# Reshaping a minibinder for an Amycolatopsis glyoxalase-like protein

The target, a glyoxalase-like domain-containing protein from Amycolatopsis: MPTMTSSALSLAGPGRDIRDAALRYWSDFGWPVRTTQAEVVLSLQPDLLAVAIPAGRGAALLSMLDSSGARGGVVSLRGDNERWWAFLVTPPEQRRAPTCGVWVFSEGTDIPLPHGPLPAHGVAWVREPIPGQALFDGDVLLDAVNARTGP

The starting design, a 90-residue minibinder: MFIDGPSFRVESLDIEKTKDGDLRLKVRTENGRSFNVLFRDSVEELLENLDEILSSLFKNKKDNKKYYKSYKKELKKLLKKLQEEEEEEQ

Predicted complex (target, then binder):
Amino acid sequence: MPTMTSSALSLAGPGRDIRDAALRYWSDFGWPVRTTQAEVVLSLQPDLLAVAIPAGRGAALLSMLDSSGARGGVVSLRGDNERWWAFLVTPPEQRRAPTCGVWVFSEGTDIPLPHGPLPAHGVAWVREPIPGQALFDGDVLLDAVNARTGP
Amino acid sequence: MFIDGPSFRVESLDIEKTKDGDLRLKVRTENGRSFNVLFRDSVEELLENLDEILSSLFKNKKDNKKYYKSYKKELKKLLKKLQEEEEEEQ
């Protein structure tokens, strides 16, 4: 078994920002996040899903949702070739398929969350969640998505 | 998807029917992360749109061309199995 060196201990990432963010997510929202040296990660729950859209489409959608008074958290994530916005939602009841390029992520999905005053690893809130209003209504969100792309 | 780094390719794909009747595509990447995508489409609709779905999920990944045909073949096989099971139940 290799012994830890003093440089490994001294090079541990910013534990305070990560620890403080995790406590806040738990305290404000009841989100059981896990932490590493560099990340805060939310595993989606049966009652907490996410709708992911490319950032360019997400901006127009968010503007429409804002105008209608809808509220919820939106996190910007770095994908392979592009940024994705993940809208945190309650499970949608509607049975219609989402439009092309829109994905519904279910429980067990790993979503990194922001953990400090500056973006890290390309993860940042586009809309910070508000306690008691952290999730969009999933059916309202999907209706808005489908309205923008339907004939 | 928010998969980054050169070692983060898709390790496995699976598809299952949920208790609520949705179809769930389960993606595990080599870095140990999981992405579970829900489809409210029917099995028939997913089969018809399989290229669009796989392209949207895996487009421009560094290994997409090589693994794309393999993923498509495997997922098509799983979907056809689900389709046959649905027909037997009806």
């Amino acid at each position: 078994m290799p012994t830890m060196t003093s440089s490994a201990l001294s090079l541990a990432g910013p534990g305070r920002d990560i620890r403080d963010a995790a406590l806040r997510y738990w305290s404000d929202f009841g989100w059981p996040v896990r932490t590493t040296q560099a990340e805060v990660v939310l595993s989606l729950q049966p009652d907490l899903l996410a709708v992911a859209i490319p950032a360019g489409r997400g901006a127009a959608l968010l503007s429409m949702l804002d105008s209608s008074g809808a509220r919820g958290g939106v996190v910007s994530l770095r994908g392979d070739n592009e940024r994705w916005w993940a809208f945190l939602v309650t499970p949608p009841e509607q049975r219609r398929a989402p439009t092309c390029g829109v994905w519904v992520f279910s429980e067990g999905t790993d979503i990194p969350l922001p953990h400090g005053p500056l973006p890290a690893h390309g993860v940042a809130w586009v809309r910070e969640p508000i306690p008691g209003q952290a999730l969009f209504d999933g059916d309202v969100l999907l209706d808005a998505v489908n309205a923008r792309t339907g004939p | 998807m928010f998969i980054d780094g050169p070692s983060f390719r898709v390790e496995s794909l699976d598809i299952e029917k949920t208790k609520d009747g949705d179809l769930r595509l389960k993606v595990r990447t080599e870095n140990g992360r999981s992405f579970n995508v829900l489809f409210r489409d029917s099995v028939e609709e997913l089969l018809e749109n399989l290229d669009e779905i796989l392209s949207s999920l895996f487009k421009n990944k560094k290994d997409n061309k090589k693994y794309y045909k393999s993923y498509k073949k495997e997922l098509k096989k799983l979907l056809k199995k689900l389709q046959e099971e649905e027909e037997e139940e009806q």

The site centered on the target strand running through W103, F105 and S106, which paired with the binder's third strand. Target residues L77 to D80 lay near the binder's N-terminal loop, and a target loop carrying R95 bordered the other side. All structures and binding outcomes here were computed, not measured.

## R24Q/K61H

Predicted binding was weaker with R24Q/K61H. On the binder's second strand, Q24 hydrogen-bonded to target S106, which arginine had only grazed. However, loop residue 61 lost its packing against target D80. Removing a positive charge beside that aspartate may have outweighed the new bond.

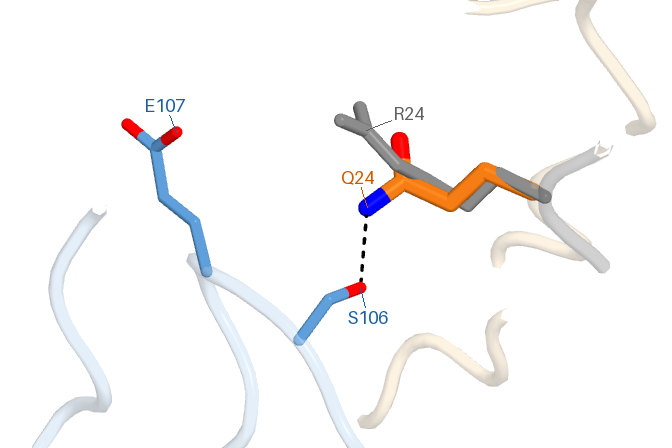
R24Q near target S106 and E107, with the old side chain gray, the new one orange and target residues blue. Throughout, dashed lines are the polar contacts of just the one model drawn; the text goes by what most predictions agree on, which may be fewer bonds.

## I3F/D41I

I3F/D41I strengthened predicted binding and became the working design. In the N-terminal loop, F3 reached target L77, where isoleucine had made no lasting contact. Just past the third strand, I41 packed against target A97, which aspartate had merely brushed. Both replacements added nonpolar contact, so either could have helped.

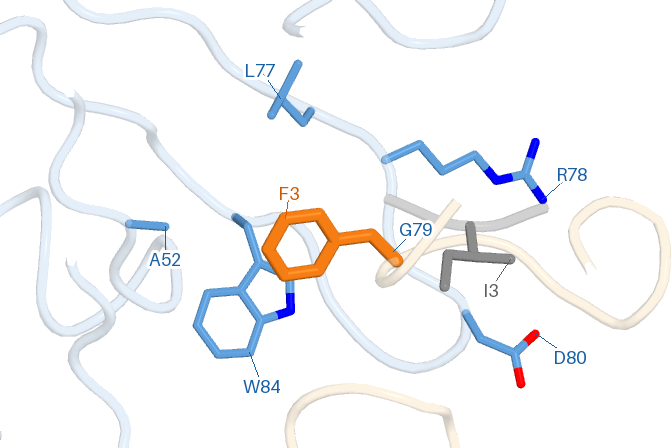
I3F with target A52, L77 to D80 and W84.

## D20E/R33I/F35L/F39Y

Predicted binding was essentially unchanged by D20E/R33I/F35L/F39Y, which was not kept. The binder's salt bridges from D20 to target R95 and from R33 to target E39 disappeared. Along the third strand, L35 still met target F105, while position 39 shifted from target W103 to P98. Those bridges were apparently dispensable here, or new packing on target G108 and E93 compensated.

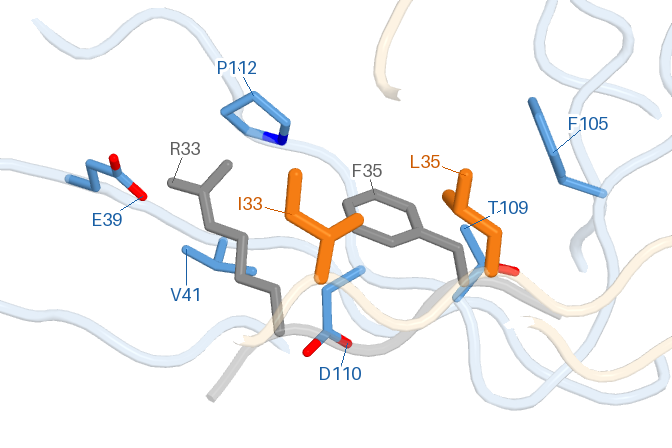
F35L and R33I with target E39, V41, F105, T109, D110 and P112.

## F3K/R40E

F3K/R40E made predicted binding much weaker, and no reliable complex emerged. F3 had rested on target L77, a poor partner for charged lysine. Loop residue R40 had packed on target R95 and R96 and hydrogen-bonded to the Q94 backbone. Glutamate removed the like-charge pairing with R95, but it cannot donate a side-chain hydrogen bond. Either replacement could have been responsible.

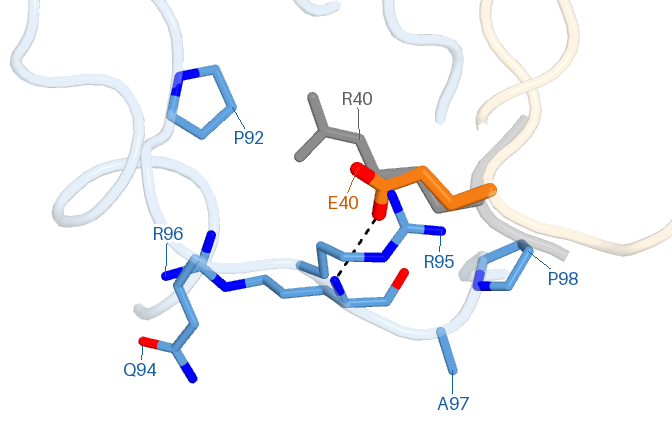
R40E beside target P92 and Q94 to P98.

## N36R/K59S

With N36R/K59S, predicted binding weakened. On the third strand, R36 preserved backbone pairing with target S106 but lost asparagine's hydrogen bond to the E107 backbone. Loop residue S59 only skimmed target D80, where lysine had packed. A short polar side chain may suit position 36, though the lost lysine could also explain the decline.

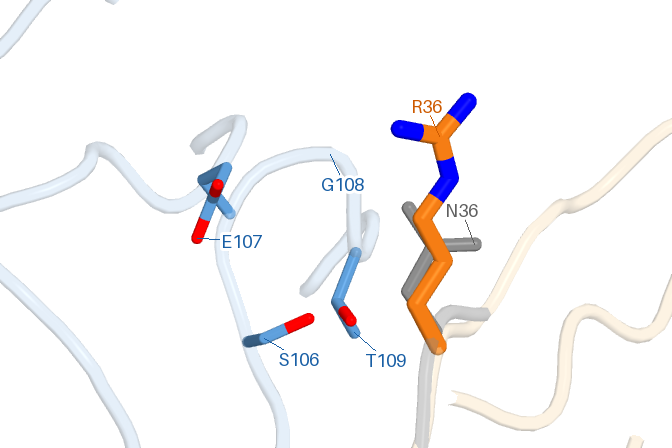
N36R alongside target S106 to T109.

## S34F/L57M

Predicted binding was far weaker for S34F/L57M. Strand residue 34 lost its backbone hydrogen bonds to target D110, while M57, in the first helix, gained packing on target W103. Phenylalanine may have fitted poorly beside D110, but those bonds had also vanished harmlessly in an earlier design, so their loss is an incomplete explanation.

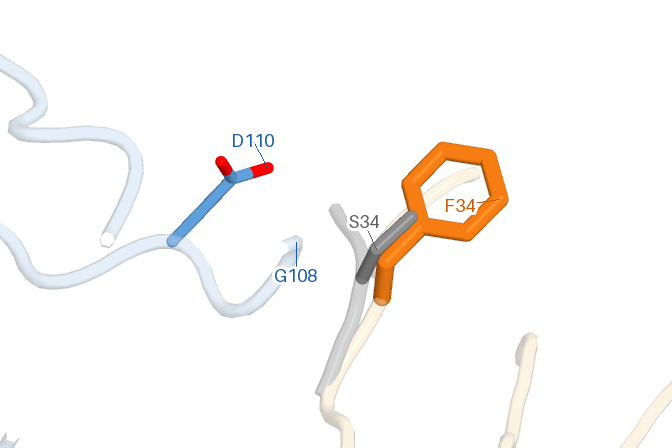
S34F next to target G108 and D110.

## F35Y/S56E

F35Y/S56E gave stronger predicted binding and was carried forward. Y35 kept the aromatic contact with target F105, and helix residue E56 packed on target W103 as serine had. Elsewhere, binder F3 gained target A52 and F105. The fit may have improved indirectly, since the replaced positions kept the same partners.

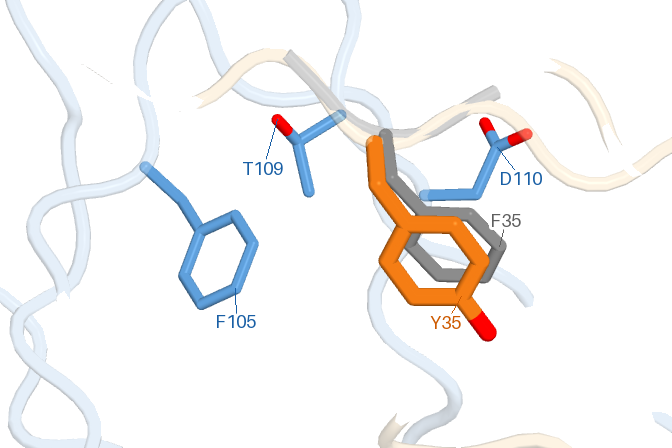
F35Y with target F105, T109 and D110.

## F2M/G21H/R24H/R40D

Predicted binding fell sharply with F2M/G21H/R24H/R40D, leaving no trustworthy pose. In the working design, F2 had packed on target W103 and F105, G21 had lain near target R95, and R24 had formed a salt bridge with target E107. R40 had bonded to the target backbone from P92 to Q94. An acid at position 40 again accompanied a collapse, but losing an aromatic ring or a salt bridge could also have mattered.

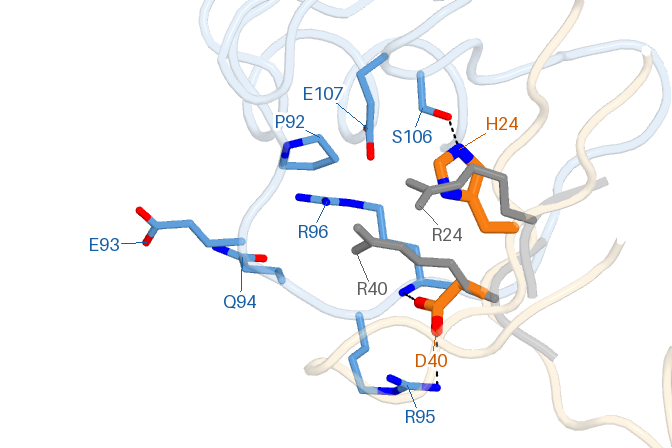
R40D and R24H with target P92 to R96, S106 and E107.

## R33E/V37F

R33E/V37F left predicted binding much weaker. Reversing the charge at strand position 33 removed its salt bridge with target E39 and its packing on D110 and P112. F37 retained valine's partners, target W103 and F105. Since uncharged I33 had been tolerated in another combination, repulsion from the target's acids or crowding by F37 seemed likelier causes than the missing bridge.

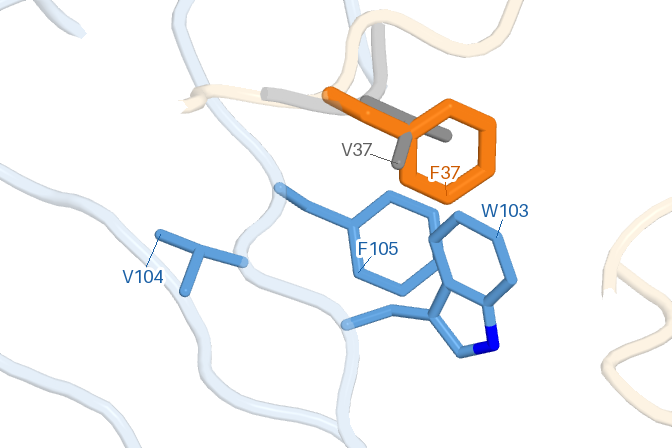
V37F against target W103, V104 and F105.

## G21I/Y35H

For G21I/Y35H, predicted binding was far weaker, and the binder could not be placed with confidence. Isoleucine added bulk on the second strand where glycine had just reached target R95. Histidine offered a smaller, more polar ring where tyrosine had packed on target F105. Both designs that replaced G21 fared badly, though neither isolated it.

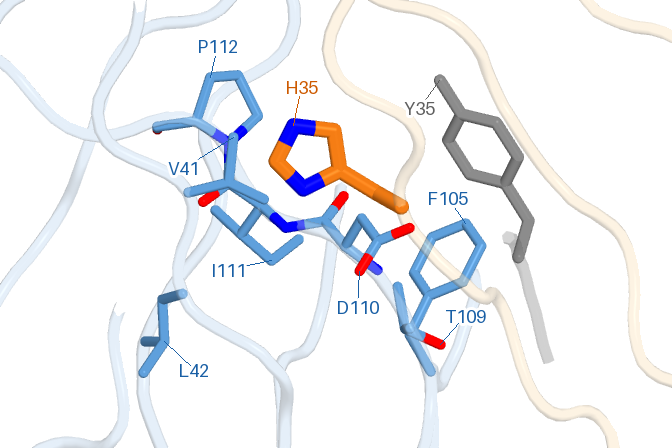
Y35H, laid onto the earlier design's pose, with target V41, L42, F105 and T109 to P112.

## L38M/R40L/E56R/L57F

A large drop in predicted binding followed L38M/R40L/E56R/L57F. M38 kept its strand pairing with target V104 and reached L49, while F57 added target F105 to its W103 contact. L40 gained a backbone bond to target R96 but lost arginine's bonds to P92 through Q94, and R56 left target W103. The added nonpolar packing apparently could not offset the other changes.

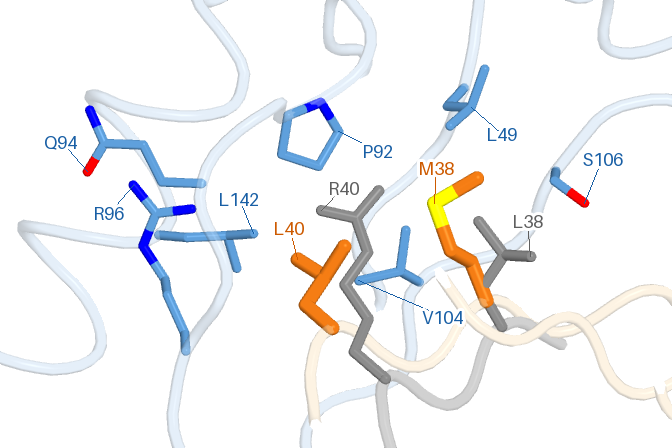
R40L and L38M with target L49, P92, Q94, R96, V104, S106 and L142.

## M1Q/P6A/D20K/R40Q

Predicted binding grew stronger with M1Q/P6A/D20K/R40Q, the next working design. Q1 packed on target G79 and D80, which methionine had scarcely reached, and A6 formed a backbone hydrogen bond to D80. K20 traded a backbone bond to target R95 for a salt bridge with E93.

Q40 kept hydrogen bonds to the target's P92 and Q94 backbone and added backbone pairing with R96. Glutamine can donate hydrogen bonds without placing a positive charge beside R95, which plausibly helped, though the gain belonged to the whole set.

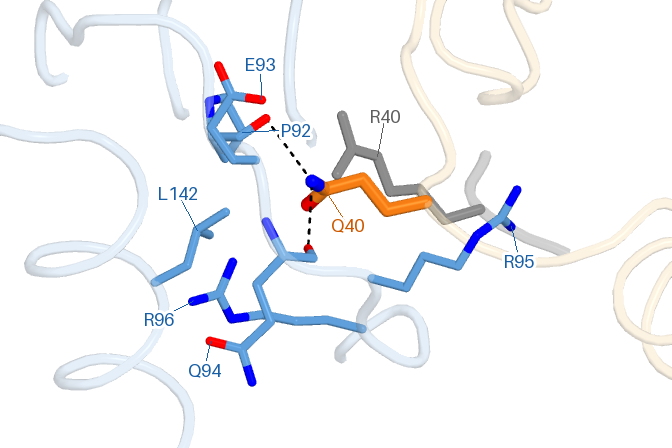
R40Q with target P92 to R96 and L142.

## V37I/L57I

V37I/L57I left predicted binding about level and was set aside. I37 still packed on target W103 and F105, and I57 on W103. These conservative replacements preserved both the nonpolar chemistry and the partners.

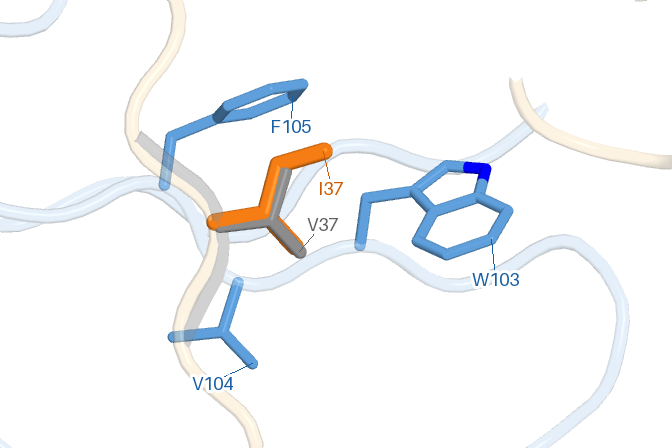
V37I beside target W103, V104 and F105.

## Q1M/F3Y/D4L/K20N

Predicted binding was much weaker after Q1M/F3Y/D4L/K20N. M1 lost target G79 and D80, and Y3 left the aromatic patch of target W84, W103 and F105. L4 lost aspartate's hydrogen bonds to the target's N81 and E82 backbone, while N20 gave up the salt bridge with target E93. Much of the N-terminal loop's grip was gone, probably contributing to the decline.

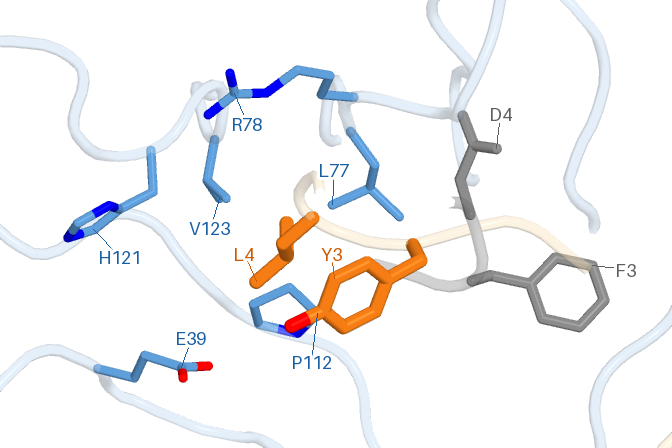
D4L and F3Y, with the old binder laid onto the new pose, and target E39, L77, R78, P112, H121 and V123.

## L57I/N64F

L57I/N64F weakened predicted binding greatly. I57 now barely reached target W103, and position 64, in the second helix, had no stable target contact before or after. Binder Q1 lost its packing, and F2 its backbone bond to target R78. L57I had been tolerated alongside V37I, suggesting either an indirect effect of N64F or a need for I37.

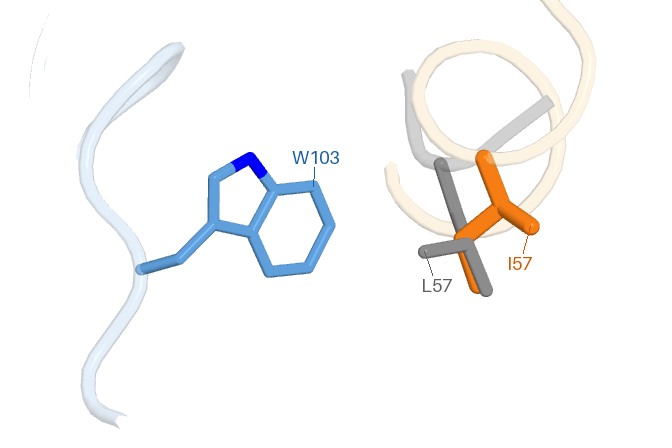
L57I near target W103.

## The final design

The best design combined I3F/D41I, F35Y/S56E and M1Q/P6A/D20K/R40Q. Its predicted binding was far stronger than at the start, and its interface was modelled with confidence.

Its sequence: QFFDGASFRVESLDIEKTKKGDLRLKVRTENGRSYNVLFQISVEELLENLDEILSELFKNKKDNKKYYKSYKKELKKLLKKLQEEEEEEQ

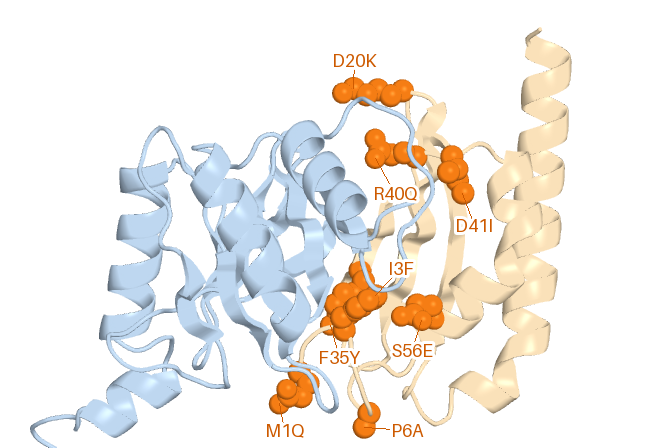
The final complex, with the target pale blue, the binder pale orange and side chains that differ from the start as orange spheres.

## What this target wants

The predictions favor a binder strand paired with target V104 and S106 through L38 and N36. Around it, they favor nonpolar cover for target W103 and F105: phenylalanine at binder positions 2 and 3, aromatics at 35 and 39, and modest aliphatic side chains at 37 and 57.

Along the target's P92 to P98 loop, they favor a neutral hydrogen-bond donor at binder position 40, with K20 facing target E93 and I41 on P98. Polar Q1 and D4 suit the target's G79 to E82 loop.

Since every replacement came in a combination, the cautions are tentative. The predictions argue against acids at binder positions 33 and 40, bulk at 21, 34, 37 and 64, and lysine or tyrosine at 3.